Designing a minibinder against a Nocardioides response regulator

The site on this response regulator transcription factor from Nocardioides sp. mixes exposed valines with charged side chains, most of them arginines. Covering nonpolar surface is generally favorable, while stripping water from a charge is costly, and a binder here has to deal with both at close quarters. All the structures and outcomes below are computed predictions, and none has been tested experimentally.

The target sequence is: MRRTMEIPRPESTEQPGVTPADLSARELEIITRICRGDANLEIAADLYLSINTVKSHIRSAYRRIGITRRVDAVRWGARHGLVGAPRESDPSL

The starting design, a helical minibinder of 67 residues, is: SDDDDEENRRFFRYVVRELVETYLKVNPEAARRLLRGFAADADDDDERAILESFLKEIEKLMEESAR

A model of the two together, with the target as the first chain:
Amino acid sequence: MRRTMEIPRPESTEQPGVTPADLSARELEIITRICRGDANLEIAADLYLSINTVKSHIRSAYRRIGITRRVDAVRWGARHGLVGAPRESDPSL
Amino acid sequence: SDDDDEENRRFFRYVVRELVETYLKVNPEAARRLLRGFAADADDDDERAILESFLKEIEKLMEESAR
């Protein structure tokens, strides 16, 4: 029987019960933009932050969620309704 | 090892495929934008290649559906 990889799935390392409401307003905005497909440099430009400040917020958000990779963040956001960046790419028309 | 690397690529491909399918339900542009930003920040060449492969497929679908 083939052994499953030692590295756990991203979801298995997540902190239980953490939701978007548990992130700071800045962290939530940055995670939401990540789920929209913004690269870090685009986030920095749009929010008038340095790239290092953006990375710091990302690191803080990832630690709170219990993840380490961007793919995990997008997966987490999708489960919590952050798919598709609804405010900028989804006009009310 | 080679087996571990291959399993990592298969797992990543599976997760990205699920994300792409989810984003396509919103619209193809949302999926394309996700993949472009993802690839721009990828640190791993294998992951970047997988993301770019999906991106080419999405862009081809968008071109074919443009009429």

Each candidate is made from the baseline, meaning the best design so far, and is compared with it.

1. The first candidate has aspartate in place of Glu7 in helix 1 and proline in place of Phe38 in helix 2. Glu7 has no steady contact with the target, while Phe38 rests against target Arg70, Val71 and Val74. Computed binding goes down sharply, and the baseline stays. No reliable bound arrangement emerges. Proline removes the ring and tends to break helices, so it is the likelier cause, though the two substitutions are not separated.

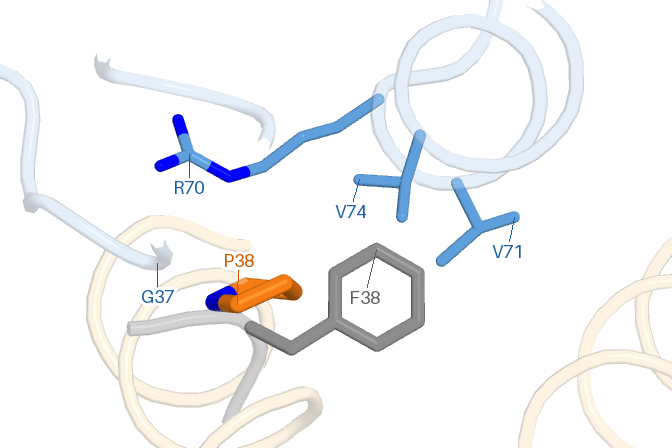
Proline in place of binder Phe38 near target Arg70, Val71 and Val74, with the old side chain gray, the new one orange and target residues blue. Dashes in these pictures mark polar contacts in a single prediction; a bond that most other predictions lack is treated as absent in the text.

2. Next comes histidine in place of Tyr23 in helix 1. The tyrosine hydrogen bonds to the backbone of target Cys35 and sits against that residue, Val74 and Val83. This is predicted to diminish binding greatly. The binder can no longer be placed with confidence. Histidine is shorter and more polar, so it probably cannot reproduce the tyrosine's combination of reach and nonpolar contact.

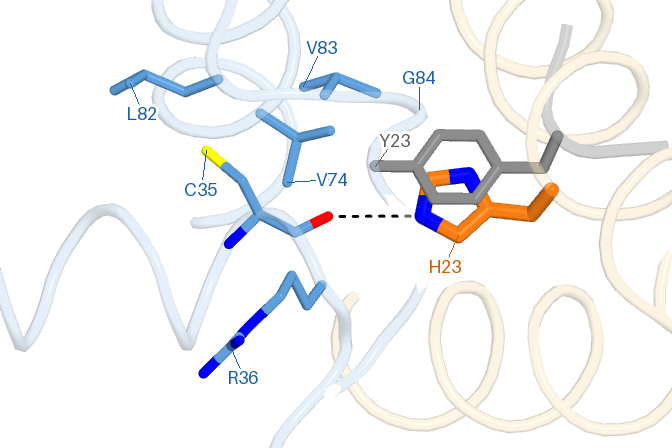
Histidine in place of binder Tyr23, with target Cys35, Val74 and Val83.

3. This candidate puts aspartate in place of Val15, a helix 1 residue that touches target Val71 and Arg75. The substitution is expected to enhance affinity greatly, and it enters the baseline. Asp15 forms salt bridges with target Arg9, Arg69 and Arg75, and binder Phe11 gains contact with target Pro8. Target Asp72 is close by, but three positive partners apparently outweigh that repulsion.

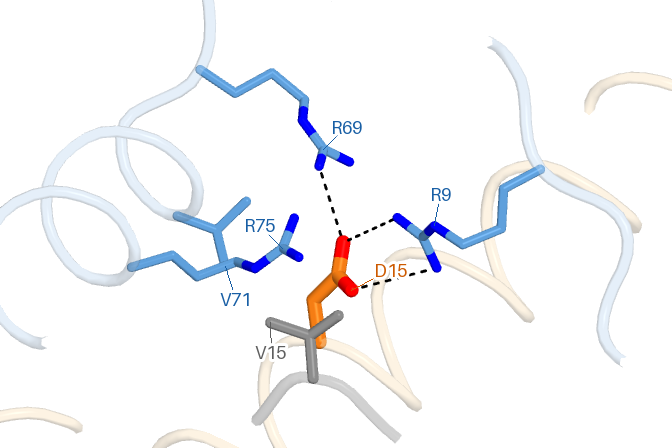
Aspartate in place of binder Val15, among target Arg9, Arg69, Val71 and Arg75.

4. With Asp15 carried forward, the binder receives aspartate in place of Tyr23 and valine in place of Ala40. Tyr23 engages target Cys35, Val74 and Val83, whereas Ala40 in helix 2 only grazes target Ala39. The calculation strongly disfavors the pair. Val40 now sits against Ala39, but Asp23 has just a faint contact with target Ala78. Losing the tyrosine's hydrogen bond and packing probably costs far more than the valine could add.

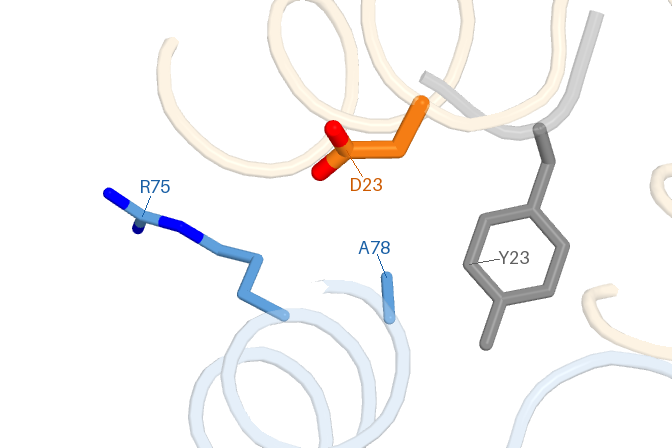
Aspartate in place of binder Tyr23 near target Arg75 and Ala78, with the old binder overlaid on the new pose.

5. Here the substitution is tyrosine in place of Leu19, which reaches from helix 1 to target Val74 and Arg75. It is predicted to be very harmful. No dependable pose is found, so the reason is uncertain, but a long ring ending in a hydroxyl may not fit the space that leucine fills.

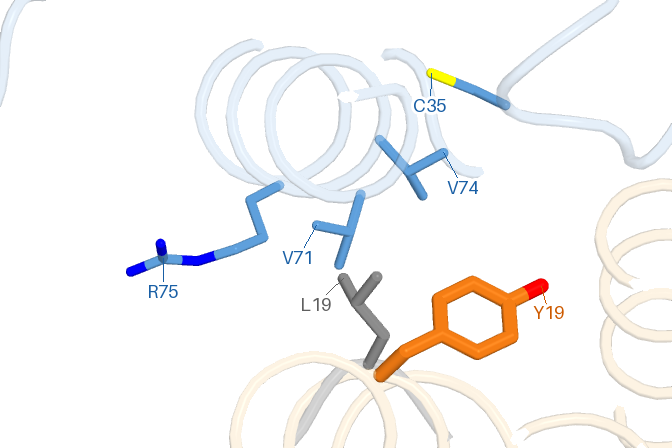
Tyrosine in place of binder Leu19, overlaid on the earlier pose beside target Val71, Val74 and Arg75.

6. Phenylalanine in place of Tyr14 removes a hydroxyl from a helix 1 residue that only brushes target Arg9. Computed binding is essentially unchanged, and the baseline keeps its tyrosine. Phe14 makes no lasting contact with the target, which suggests that the hydroxyl contributes little at this peripheral position.

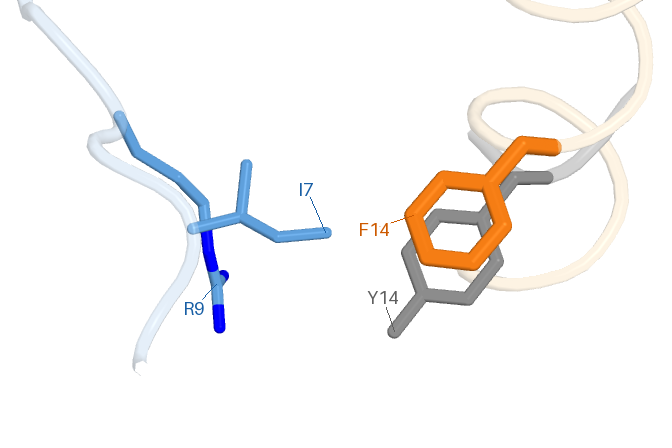
Phenylalanine in place of binder Tyr14, with target Ile7 and Arg9.

7. This candidate carries arginine in place of Phe38, whose ring lies against target Arg70 and Val71 in the current baseline. The change is expected to reduce affinity severely. The binder has no well-defined position on the target. A plausible explanation is that the substitution gives up nonpolar packing while bringing a positive charge next to target Arg70.

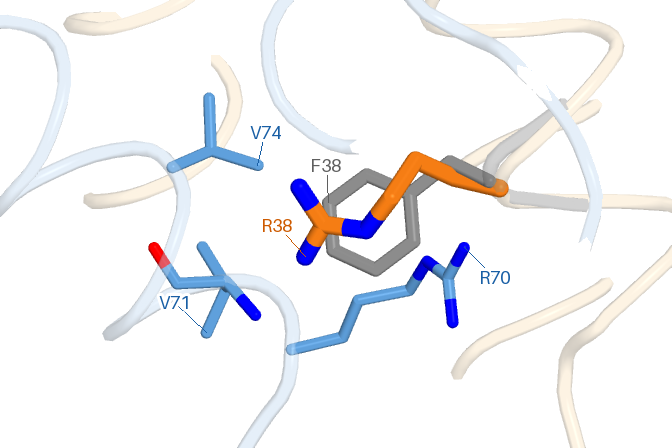
Arginine in place of binder Phe38, overlaid on the earlier pose with target Arg70, Val71 and Val74.

8. Two substitutions come together: glutamine in place of Phe11 in helix 1 and lysine in place of Arg33 in helix 2. Phe11 covers target Pro8, Arg9 and Pro10, and binder Arg33 forms a salt bridge with target Asp38. The pair is predicted to be harmless but brings no gain, so it is not kept. Gln11 only skims the target loop. Lys33 preserves the salt bridge and touches target Gly37, while binder Phe38 picks up target Val74. The ring at position 11 seems dispensable, unless these gains mask its loss.

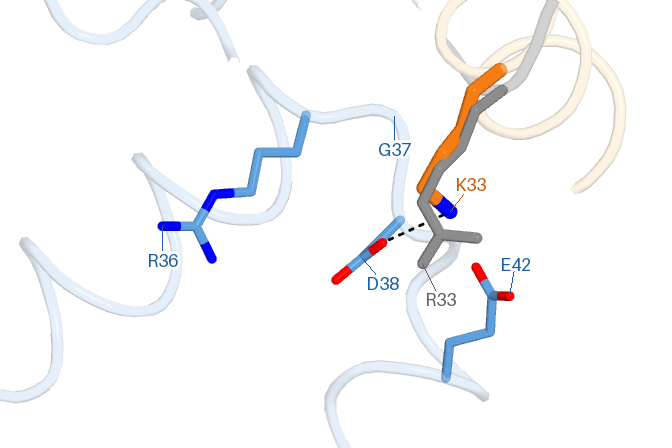
Lysine in place of binder Arg33, with target Arg36, Gly37, Asp38 and Glu42.

9. Asparagine in place of binder Gly37 adds a side chain where helix 2 lightly meets target Gly37 and Ala39. Computed binding goes down. Asn37 hydrogen bonds to target Glu42 and the backbone of target Gly37, and binder Arg33 gains polar contacts with the same two residues. However, binder Leu19 loses target Arg75, and binder Leu34 loses target Val74. The added bonds appear to come at the expense of more valuable central packing.

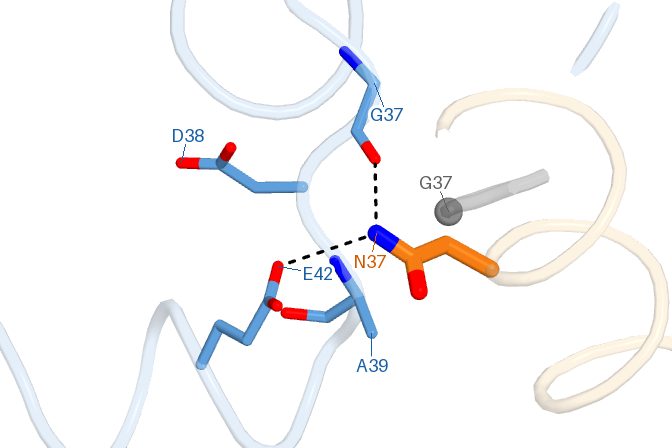
Asparagine in place of binder Gly37, facing target Gly37, Asp38, Ala39 and Glu42.

10. The next candidate combines serine in place of Tyr14 with valine in place of Leu34. Tyr14 hardly reaches target Arg9, while Leu34 in helix 2 contacts target Val74. The combination is disfavored by the calculation. Ser14 has no stable partner, and Val34 touches target Gly37 instead of Val74. Helix 1 contacts also change, with binder Phe12 losing target Val71 and both Asp15 and Leu19 losing their packing against target Arg75. Valine may be too short for position 34, although serine, a poor helix former, could also contribute.

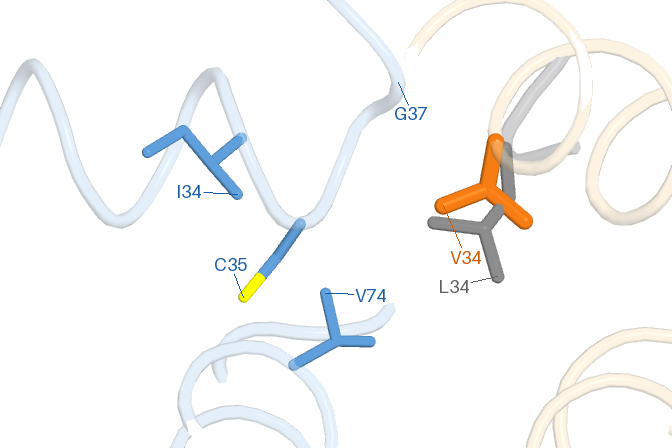
Valine in place of binder Leu34, with target Ile34, Cys35, Gly37 and Val74.

11. Helix 1 now takes aspartate in place of both Phe11 and Phe12. The first ring lies along target Pro8, Arg9 and Pro10, and the second meets target Val71. This is predicted to diminish binding. The binder shifts, with Asp12 forming a salt bridge to target Arg69 and Asp11 scarcely reaching it. Binder residues 15, 16 and 19 move onto target Val71, but Asp15 loses its bridge to target Arg9 and Leu19 leaves target Arg75. The extra acids apparently do not repay the lost rings and the altered pose.

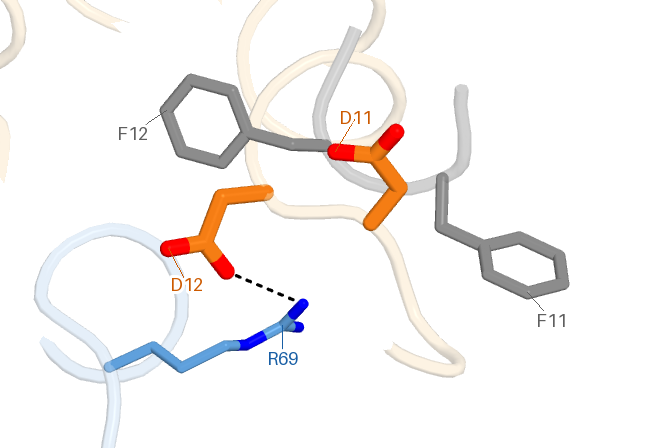
Aspartates in place of binder Phe11 and Phe12 near target Arg69, with the old binder overlaid on the new pose.

12. Glutamine in place of Leu19 puts an amide where leucine meets target Val74 and Arg75. Computed binding drops steeply. Gln19 keeps both neighbors and adds a hydrogen bond to the backbone of target Val71. Binder Glu47 gains a salt bridge to target Arg69, but Asp15 loses its bridges to target Arg9 and Arg69. Burying a polar group and disturbing the Asp15 network are both likely costs. Together with the tyrosine result, this suggests that position 19 needs a nonpolar side chain of moderate size.

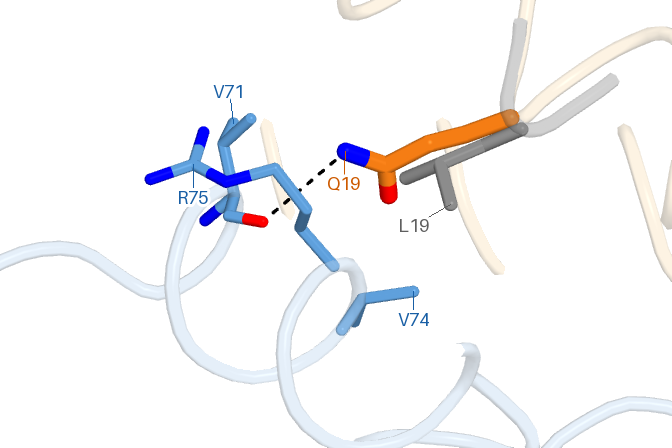
Glutamine in place of binder Leu19, with target Val71, Val74 and Arg75.

13. This candidate has glutamine in place of Asp41 in helix 2. The aspartate nestles against target Ala39, Asn40 and Arg70, with a hydrogen bond to the Asn40 backbone and a salt bridge to Arg70. Predicted affinity holds about level, and the baseline is retained. Gln41 keeps the packing and hydrogen bond without the salt bridge. Elsewhere, binder Phe38 gains target Val74 and Phe11 loses target Pro8. Fit and hydrogen bonding may matter more here than charge.

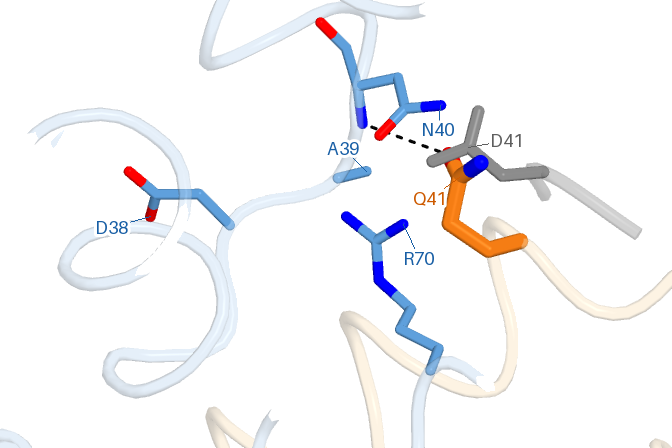
Glutamine in place of binder Asp41, with target Ala39, Asn40 and Arg70.

14. Leucine in place of Tyr23 is paired with glutamate in place of Phe38. The tyrosine contacts target Cys35, Val74 and Val83, and the phenylalanine contacts target Arg70 and Val71. Together they are expected to reduce affinity greatly. No convincing complex is modelled. Leucine cannot make the tyrosine's hydrogen bond, and glutamate is a poor partner for a valine, so either or both could be responsible.

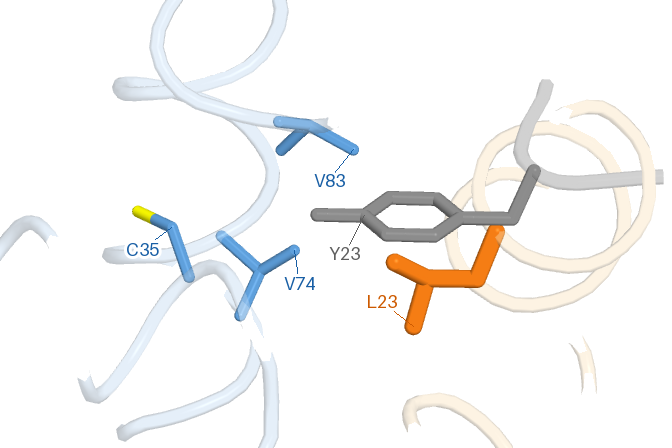
Leucine in place of binder Tyr23, with target Cys35, Val74 and Val83.

15. Here the binder has tyrosine in place of Phe12 and leucine in place of Phe38. Both original rings touch target Val71, and Phe38 also lies against target Arg70. The pair is predicted to boost binding, and both substitutions join the baseline. Tyr12 keeps the Val71 contact, Leu38 keeps only Arg70, and binder Phe11 loses target Pro8. These contacts do not explain the gain, and neither substitution can be credited alone.

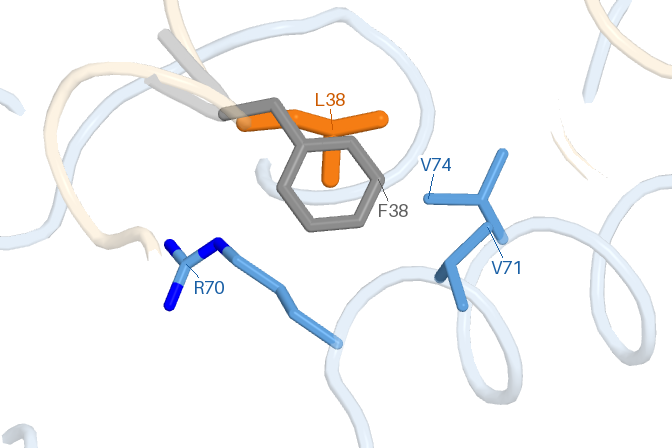
Leucine in place of binder Phe38, with target Arg70, Val71 and Val74.

16. On that baseline, methionine goes in place of both binder Gly37 and Asp41. The glycine makes only glancing contact with target Gly37, Ala39 and Arg70. The aspartate touches target Ala39, hydrogen bonds to Asn40 and pairs with Arg70. The calculation strongly disfavors this candidate, and it is dropped. With no trustworthy pose, the cause is unclear. Bulk at position 37 may crowd the target loop, and Met41 cannot supply the same hydrogen bonds.

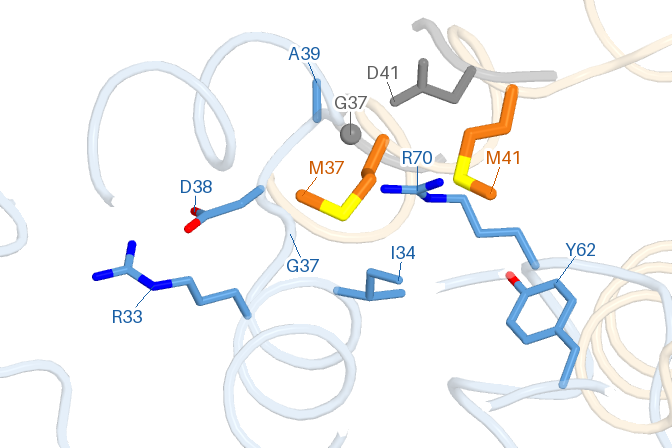
Methionines in place of binder Gly37 and Asp41, overlaid on the earlier pose with target Gly37, Asp38, Ala39 and Arg70.

The best design overall is candidate 15, with aspartate in place of Val15, tyrosine in place of Phe12 and leucine in place of Phe38. It is predicted to bind far better than the starting design, and its interface is modelled with confidence.

Its sequence is: SDDDDEENRRFYRYDVRELVETYLKVNPEAARRLLRGLAADADDDDERAILESFLKEIEKLMEESAR

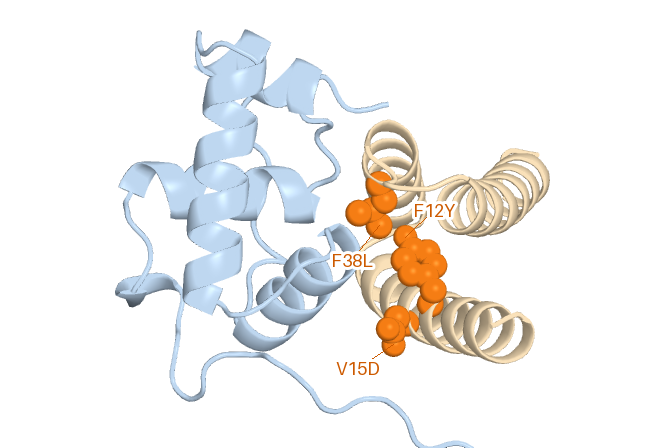
The whole final complex, with the target pale blue, the binder pale orange and the side chains of binder Tyr12, Asp15 and Leu38 as orange spheres.

For this target, the predictions favor one well-placed acid beside a closely fitted nonpolar patch. The acid is binder Asp15, which reaches target Arg9, Arg69 and Arg75 at once. The patch centers on target Val74, covered by binder Leu19, Tyr23 and Leu34, with Tyr23 also bonding to the backbone of target Cys35. The favored designs also have an aromatic ring at position 12 against target Val71, leucine or phenylalanine at 38 against target Arg70, and a hydrogen-bonding side chain at 41 for target Asn40. Binder positions 11, 14 and 33 appear to allow some variation.

The calculations argue against polar or bulkier residues at 19, replacing the tyrosine at 23, and adding a side chain at 37. They also disfavor arginine at 38. Proline or glutamate at 38, valine at 34, and acids at 11 and 12 look unpromising too, although each is seen only alongside another substitution. Extra hydrogen bonds and salt bridges bring no predicted benefit here when they come with a loss of central packing or of the Asp15 salt bridges.